# Mutating a minibinder against a HEAT repeat protein

The target is a HEAT repeat protein from Methanoregulaceae.

Target sequence: MTGTRAGADSVGAIVKDLYSHDWSTRQAAVQRIGSIGSPDDLSALFSLLRREKWYIREAAAAGIRVLSSPAVIPVLRAVMRDGDDILRNAATCALGNMRSREAEAILEKAADDPDCRVRKNARVSLQRIRAPLP

Starting binder sequence: MKSQEEIEKAAKKIAKIFIKRLKKGYSSLHDRFRSYIESSKGGKLFKRLAAEYGITSKRDISQLKWFVMELIADEEEEEAAKQ

Modelled complex:
């Protein structure tokens, strides 16, 4: 019964909504993913997504790409180790929103990822992190 | 803005075109689709076909793509079931 019960119910609803044929329902789910700040919630989401169809993982990736809370970096590190190319690519993009030495280190390793999309987006994300602040 | 029914109808026609074009390959059909749609040629084809059905807004194109991806997943499952 630990602290994941409410979060697990919430992320389960998100995944259910990603299957909806209704545009607005799916976009609300994508927006909820993009607002996740809790490492436990994000970890639960990735666990569920591993069992879902590829196009559902692609839909979720749109929300994952806009994650910006540094609190979830450890979860994104784990996805770079254990996720499929769709989820790893989304995590690579998310890390580019996080000006952190930890995110930079993960992205440097991702530049050698077996997937060409991940490699390309790792380099783009590194450029974003390393760009001078306006 | 196009109705969902109009977008689903277009998706069925467009998915058939992509499935036929990507019929042969070593990797999965959805991997070939993902690679092709990201290429200049494949992305341009998708947008041109969408425009033939009046599907031009970002919202409608995104909805169309989602339905096409669902149909590609259905095709993969159907082909697997024939074994």
């Amino acid at each position: 019964m630990t602290g994941t019960r409410a979060g697990a119910d919430s992320v389960g609803a998100i995944v259910k909504d990603l299957y909806s044929h209704d545009w607005s329902t799916r976009q609300a789910a994508v927006q909820r993913i993009g607002s996740i700040g809790s490492p436990d919630d994000l970890s639960a989401l990735f666990s569920l997504l591993r069992r879902e169809k590829w196009y559902i993982r692609e839909a979720a990736a749109a929300g994952i790409r806009v994650l910006s809370s540094p609190a979830v970096i450890p979860v994104l590190r784990a996805v770079m180790r254990d996720g499929d190319d769709i989820l790893r690519n989304a995590a690579t993009c998310a890390l580019g929103n996080m000006r952190s030495r930890e995110a930079e280190a993960i992205l440097e390793k991702a530049a050698d990822d077996p997937d060409c999309r991940v490699r390309k987006n790792a380099r783009v994300s590194l450029q974003r992190i390393r760009a001078p602040l306006p | 803005m196009k109705s969902q029914e109009e977008i689903e109808k277009a998706a069925k026609k467009i998915a058939k075109i992509f499935i036929k074009r990507l019929k042969k390959g070593y990797s999965s059909l959805h991997d070939r689709f993902r690679s092709y749609i990201e290429s200049s040629k494949g992305g341009k084809l998708f947008k041109r076909l969408a425009a033939e059905y009046g599907i031009t807004s970002k919202r409608d194109i995104s909805q169309l793509k989602w339905f096409v991806m669902e149909l590609i997943a259905d095709e993969e499952e159907e082909e697997a079931a024939k074994q």

All structures and binding outcomes here come from prediction, not from measurement.

## Round 1: Q63F and E70N

Is the binder with Q63F and E70N predicted to be better, worse or tied?

Result: Much worse. The binder's Gln63 hydrogen-bonds to the target's Arg26 and His21 backbone and rests against Trp23. Its Glu70 hydrogen-bonds to His21 and touches Tyr55. Phenylalanine cannot make such bonds and asparagine has less reach, which may explain why the variant has no reliable placement. The starting binder remains the working design.

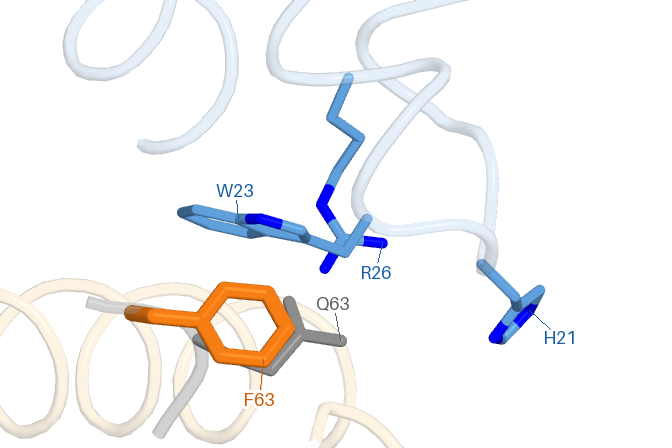
Q63F beside target His21, Trp23 and Arg26, with the old side chain gray, the new one orange and target residues blue. The close-ups each come from a single predicted structure, whose polar contacts are dashed; the text goes by what most predictions agree on, which may be fewer bonds.

## Round 2: F67H and A73L

Do F67H and A73L affect how the binder binds the target?

Result: They seem to: predicted binding weakens sharply. In binder helix 4, Phe67 lies against the target's His21, and Ala73 against its Trp54 and Tyr55. Leucine may crowd those rings, or histidine may be too polar, but the variant's position is too uncertain to tell.

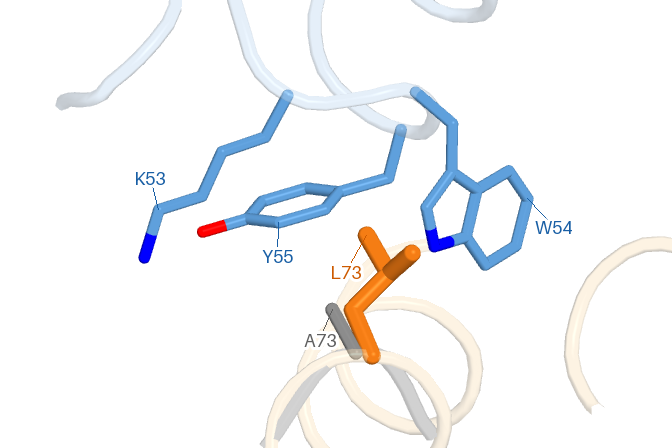
A73L, laid onto the earlier design's pose, with target Lys53, Trp54 and Tyr55.

## Round 3: F33M and E38K

Would you expect F33M and E38K to loosen the binder's hold?

Result: Yes, the modelled hold loosens greatly. Binder Glu38 forms a salt bridge with the target's Arg117, whereas Lys38 sits near the target's Arg65, a likely source of repulsion. Binder Phe33 only grazes the target's Trp54, and Met33 makes no consistent contact.

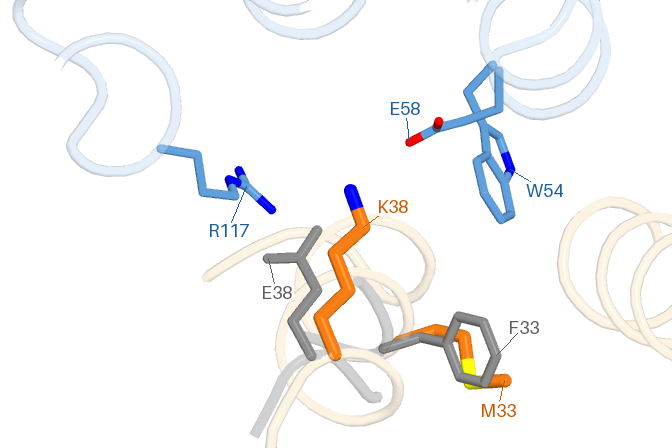
E38K and F33M with target Trp54, Glu58 and Arg117.

## Round 4: H30L and E70I

How would you tag the H30L/E70I variant: better, worse or tie?

Result: Far worse, by prediction. Binder His30, in helix 2, rests on the target's Trp54, while isoleucine at 70 cannot keep the hydrogen bond to target His21. Both replacements remove polar groups, and no dependable arrangement emerges to show which matters.

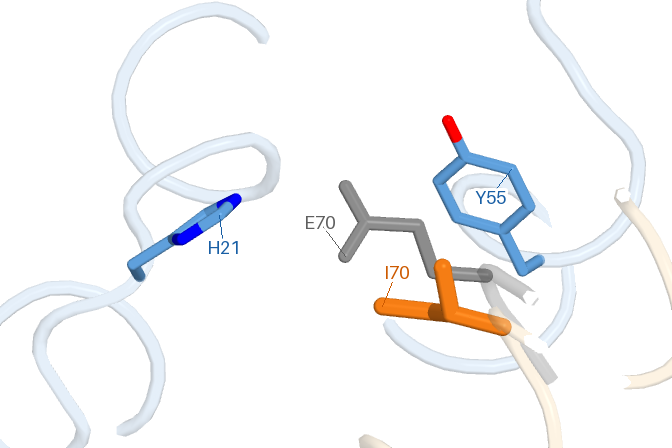
E70I with target His21 and Tyr55.

## Round 5: W66S and M69A

Do W66S and M69A change binding?

Result: Apparently so: computed binding falls steeply. Binder Trp66 nestles among the target's Tyr19, His21, Arg26 and Tyr55, and binder Met69 covers Trp54 and Tyr55. The small replacements probably leave this aromatic surface unfilled, and the complex becomes uncertain.

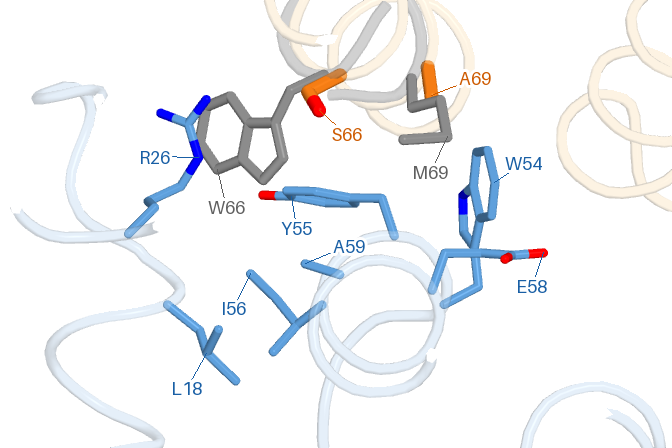
W66S and M69A, laid onto the earlier design's pose, with target residues including Arg26, Trp54 and Tyr55.

## Round 6: Q63L and E70V

Would you expect Q63L and E70V to loosen the grip?

Result: Yes, the predicted grip is far looser, with no trustworthy binding position. Neither leucine nor valine can supply the side-chain hydrogen bonds that binder Gln63 and Glu70 make around the target's His21. This patch seems to need polar partners.

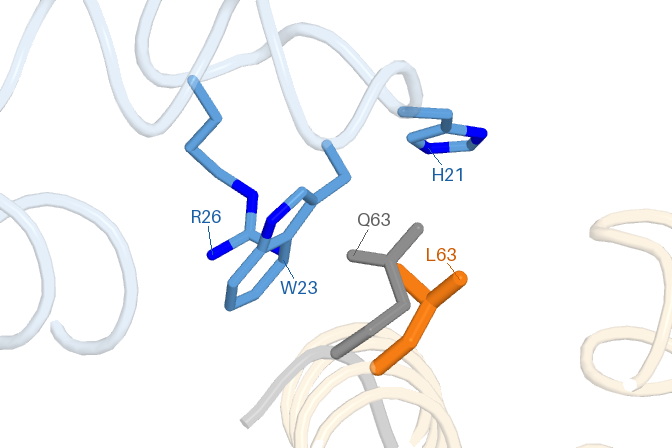
Q63L with target His21, Trp23 and Arg26.

## Round 7: Q4F and R59K

Is the Q4F/R59K variant better, worse or tied?

Result: It is predicted to be much worse. Binder Gln4, in helix 1, touches the target's His21, and binder Arg59 lies against Trp23. Lysine keeps the charge but lacks arginine's flat end, which suits aromatic rings, and phenylalanine adds bulk. The variant cannot be placed reliably, so the cause stays open.

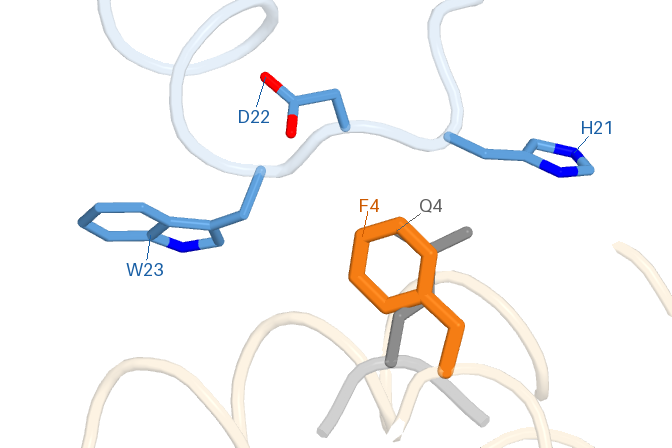
Q4F with target His21, Asp22 and Trp23.

## Round 8: R59F and Q63L

Do R59F and Q63L affect binding?

Result: They seem to: modelled binding is far weaker, and the docking is unresolved. Binder Arg59 and Gln63 both meet the target's Trp23. Hydrophobic replacements might suit that ring, but they plausibly fail to repay the loss of Gln63's hydrogen bonds.

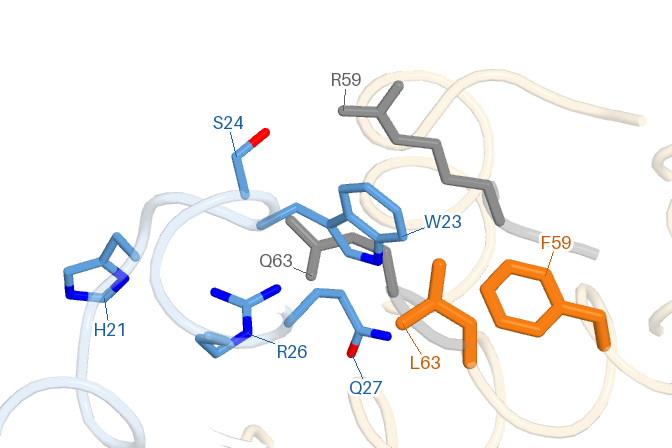
Q63L and R59F with target residues including His21, Trp23 and Arg26.

## Round 9: Q4D and E38Y

Would you expect Q4D and E38Y to loosen the hold?

Result: No, the predicted hold tightens, and this variant becomes the working design. Binder position 38 trades its salt bridge with the target's Arg117 for a tyrosine hydrogen bond to Glu58, which binder Met69 now also touches. Binder Asp4 gives up the contact with target His21 and sits near the like-charged Asp22. The new contacts may outweigh these costs, though neither mutation is tested alone.

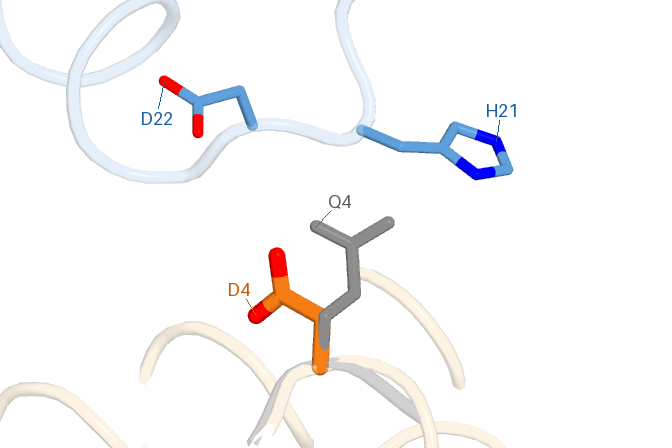
Q4D with target His21 and Asp22.

## Round 10: Q63P and F67Q

Against the new working design, is Q63P/F67Q better, worse or tied?

Result: Far worse in the prediction, with no settled placement. Proline removes binder Gln63's hydrogen bonds and may distort helix 4, while glutamine at 67 takes away the ring lying against the target's His21.

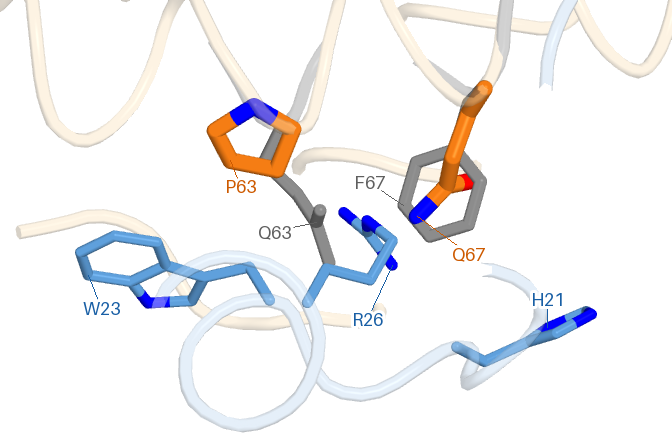
Q63P and F67Q with target His21, Trp23 and Arg26.

## Round 11: R34N and Q63P

Do R34N and Q63P alter binding?

Result: They appear to: predicted binding drops heavily. Binder Arg34, in helix 2, lies along the target's Trp54 and Ile86 and forms salt bridges with Glu58 and Asp85. Short, neutral asparagine is unlikely to do both jobs. Proline at 63 is also suspect, and the complex is too uncertain to divide the blame.

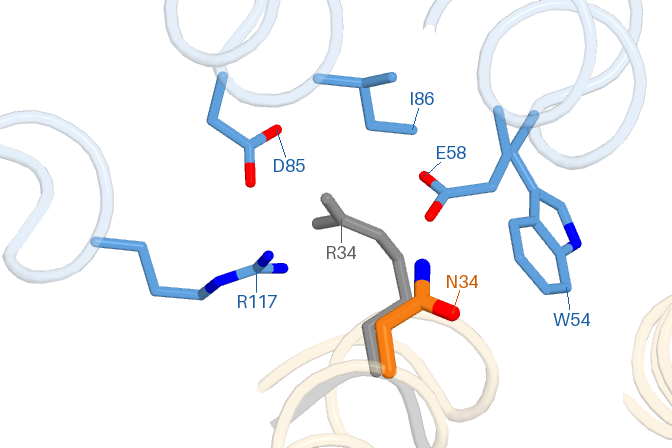
R34N, laid onto the earlier design's pose, with target Trp54, Glu58, Asp85, Ile86 and Arg117.

## Round 12: H30V and S62R

Would you expect H30V and S62R to weaken the hold?

Result: Yes, the computed hold is much weaker. Binder Val30 still touches the target's Trp54, but binder Ile72 no longer does. At binder position 62, arginine leans on target Trp23 without serine's hydrogen bond to it. These losses may matter, although binder Asp31 also sheds an unfavorable approach to target Asp85.

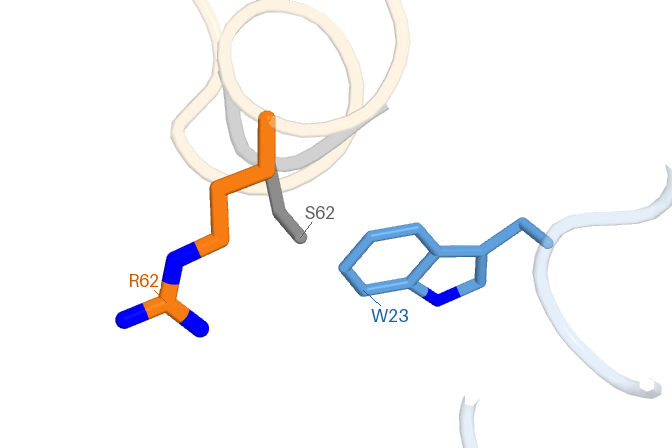
S62R with target Trp23.

## Round 13: E8N and R34G

Which tag fits E8N/R34G: better, worse or tie?

Result: Worse, by a wide predicted margin. Binder Gly34 merely brushes the target's Arg117, so arginine's salt bridges and packing vanish, and binder Tyr38 loses its bond to target Glu58. Binder Asn8 gives up only a faint touch on target His21, making R34G the likelier cause.

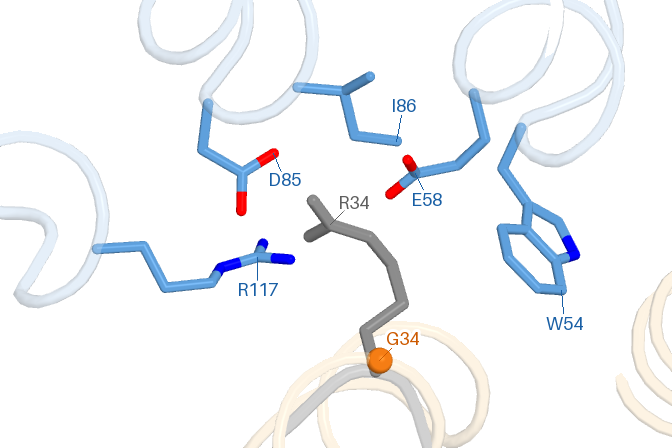
R34G with target Trp54, Glu58, Asp85, Ile86 and Arg117.

## Round 14: R34A and E70D

Do R34A and E70D affect binding?

Result: They seem to: modelled binding weakens greatly, leaving no credible arrangement. Alanine suits a helix but cannot pair with the target's Glu58 and Asp85. Aspartate keeps binder Glu70's charge, yet may be too short to reach target His21.

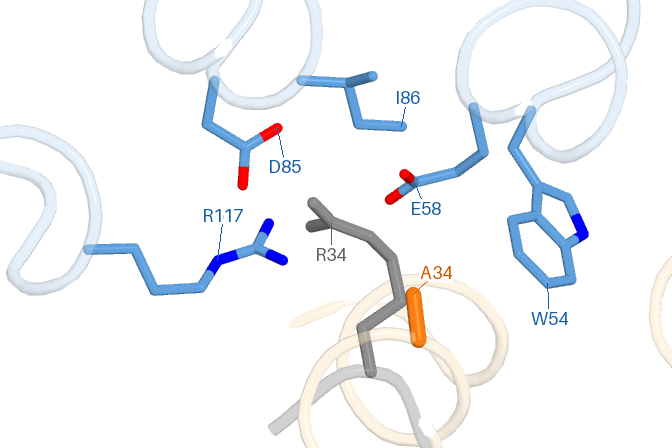
R34A with target Trp54, Glu58, Asp85, Ile86 and Arg117.

## Round 15: R34E and E70V

Would you expect R34E and E70V to loosen the grip?

Result: Yes, the predicted grip loosens a great deal. Binder Glu34 still lies on the target's Trp54 and Ile86, but faces Glu58 with a like charge. Binder Val70 keeps the contact with target Tyr55 and loses the bond to His21. Because this packing survives, the polar interactions look important.

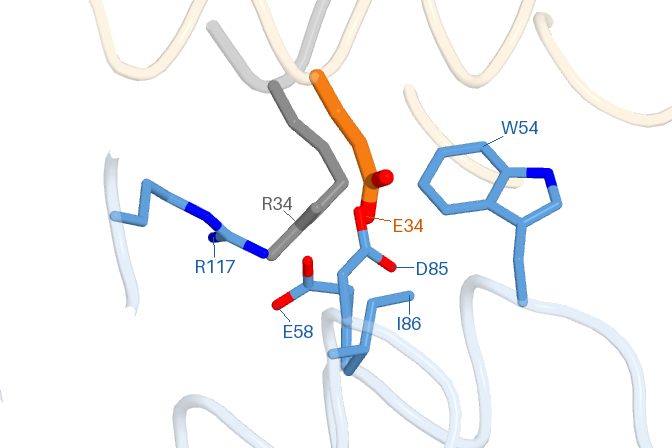
R34E with target Trp54, Glu58, Asp85, Ile86 and Arg117.

## Round 16: H30Y and E76N

Is H30Y/E76N better, worse or tied?

Result: Much worse, as modelled. Binder Tyr30 touches the target's Ile86 as well as Trp54, but binder Arg34 loses its contact with Trp54, perhaps displaced by the larger ring. Binder Asn76 also drops glutamate's light touch on that tryptophan.

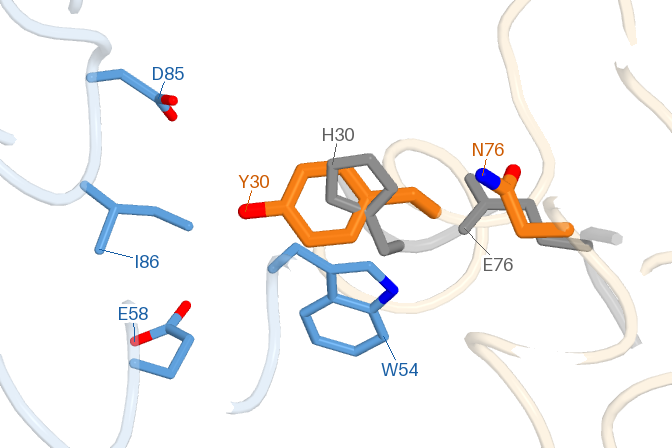
H30Y and E76N with target Trp54, Glu58, Asp85 and Ile86.

## Round 17: Q63Y and W66H

Do Q63Y and W66H change binding?

Result: They appear to: predicted binding is far poorer, and the binder's position is unclear. Tyrosine probably cannot reproduce binder Gln63's bonds to the target's His21 and Arg26. Histidine offers a smaller, more polar ring than binder Trp66 to the target's Tyr19 and Tyr55.

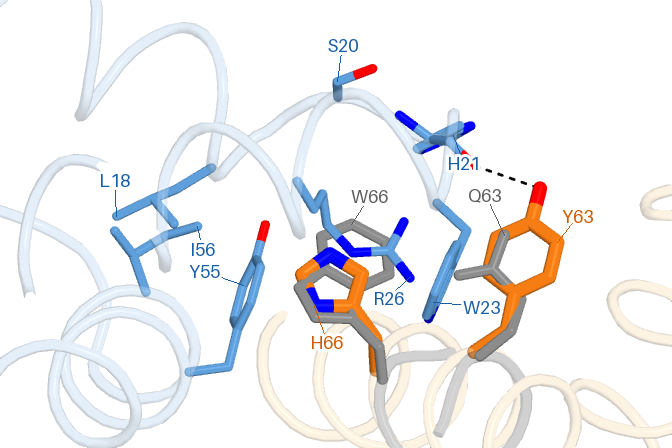
W66H and Q63Y with target residues including His21, Trp23, Arg26 and Tyr55.

## Round 18: Y38Q and W66F

Would you expect Y38Q and W66F to loosen the hold?

Result: No, the predicted hold tightens, and both mutations are kept. Binder Phe66 stays against the target's Tyr19, Arg26 and Tyr55, exchanging His21 for Ile56. Binder Gln38 loses the bond to target Glu58 and only skims Arg117. A snugger hydrophobic fit at 66 is a plausible reason, but the pair is not separated.

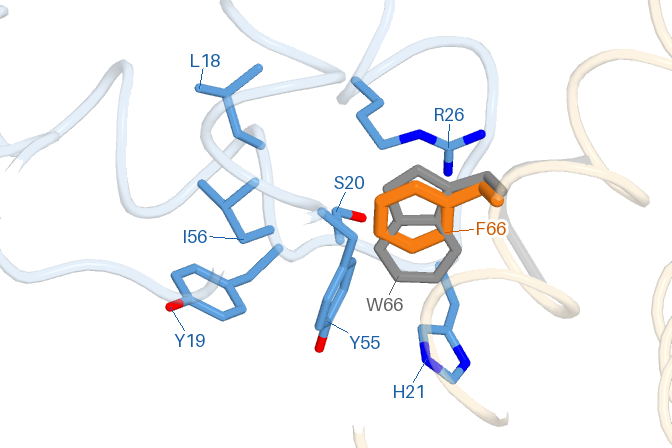
W66F with target residues including Tyr19, His21, Arg26, Tyr55 and Ile56.

## What this target wants from a binder

The best design comes from round 18 and differs from the start by Q4D, E38Q and W66F. It is predicted to bind far better than the starting binder, with a confidently modelled interface.

Final binder sequence: MKSDEEIEKAAKKIAKIFIKRLKKGYSSLHDRFRSYIQSSKGGKLFKRLAAEYGITSKRDISQLKFFVMELIADEEEEEAAKQ

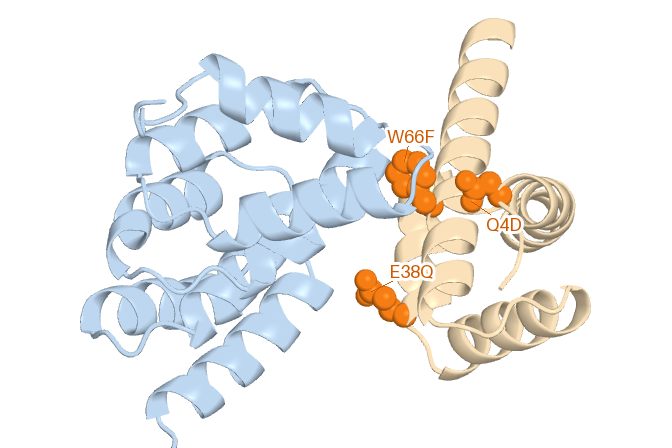
The final complex, with the target pale blue, the binder pale orange and side chains that differ from the start as orange spheres.

The predictions favor an interface carried by binder helices 2 and 4, though every inference rests on paired mutations. In helix 4, they favor a large hydrophobic ring at 66, with Met69, Ile72 and a small Ala73 against the target's Trp54 and neighboring surface. Binder Gln63 and Glu70 supply hydrogen bonds around target His21, with Phe67 alongside. Binder Arg59 and Ser62 meet target Trp23, while Glu76 bonds to Trp54 and Glu77 pairs with Lys53.

In helix 2, the predictions favor His30 against target Trp54 and a long, positive Arg34 bridging target Glu58 and Asp85. Binder Asp31 and Ser35 engage target Arg117. Position 38 appears more permissive, accepting glutamate, tyrosine or glutamine.

The predictions argue against shortening Arg34 or reversing its charge, removing the hydrogen bonds at 63 and 70, putting serine or histidine at 66, and placing lysine at 38 near the target's arginines.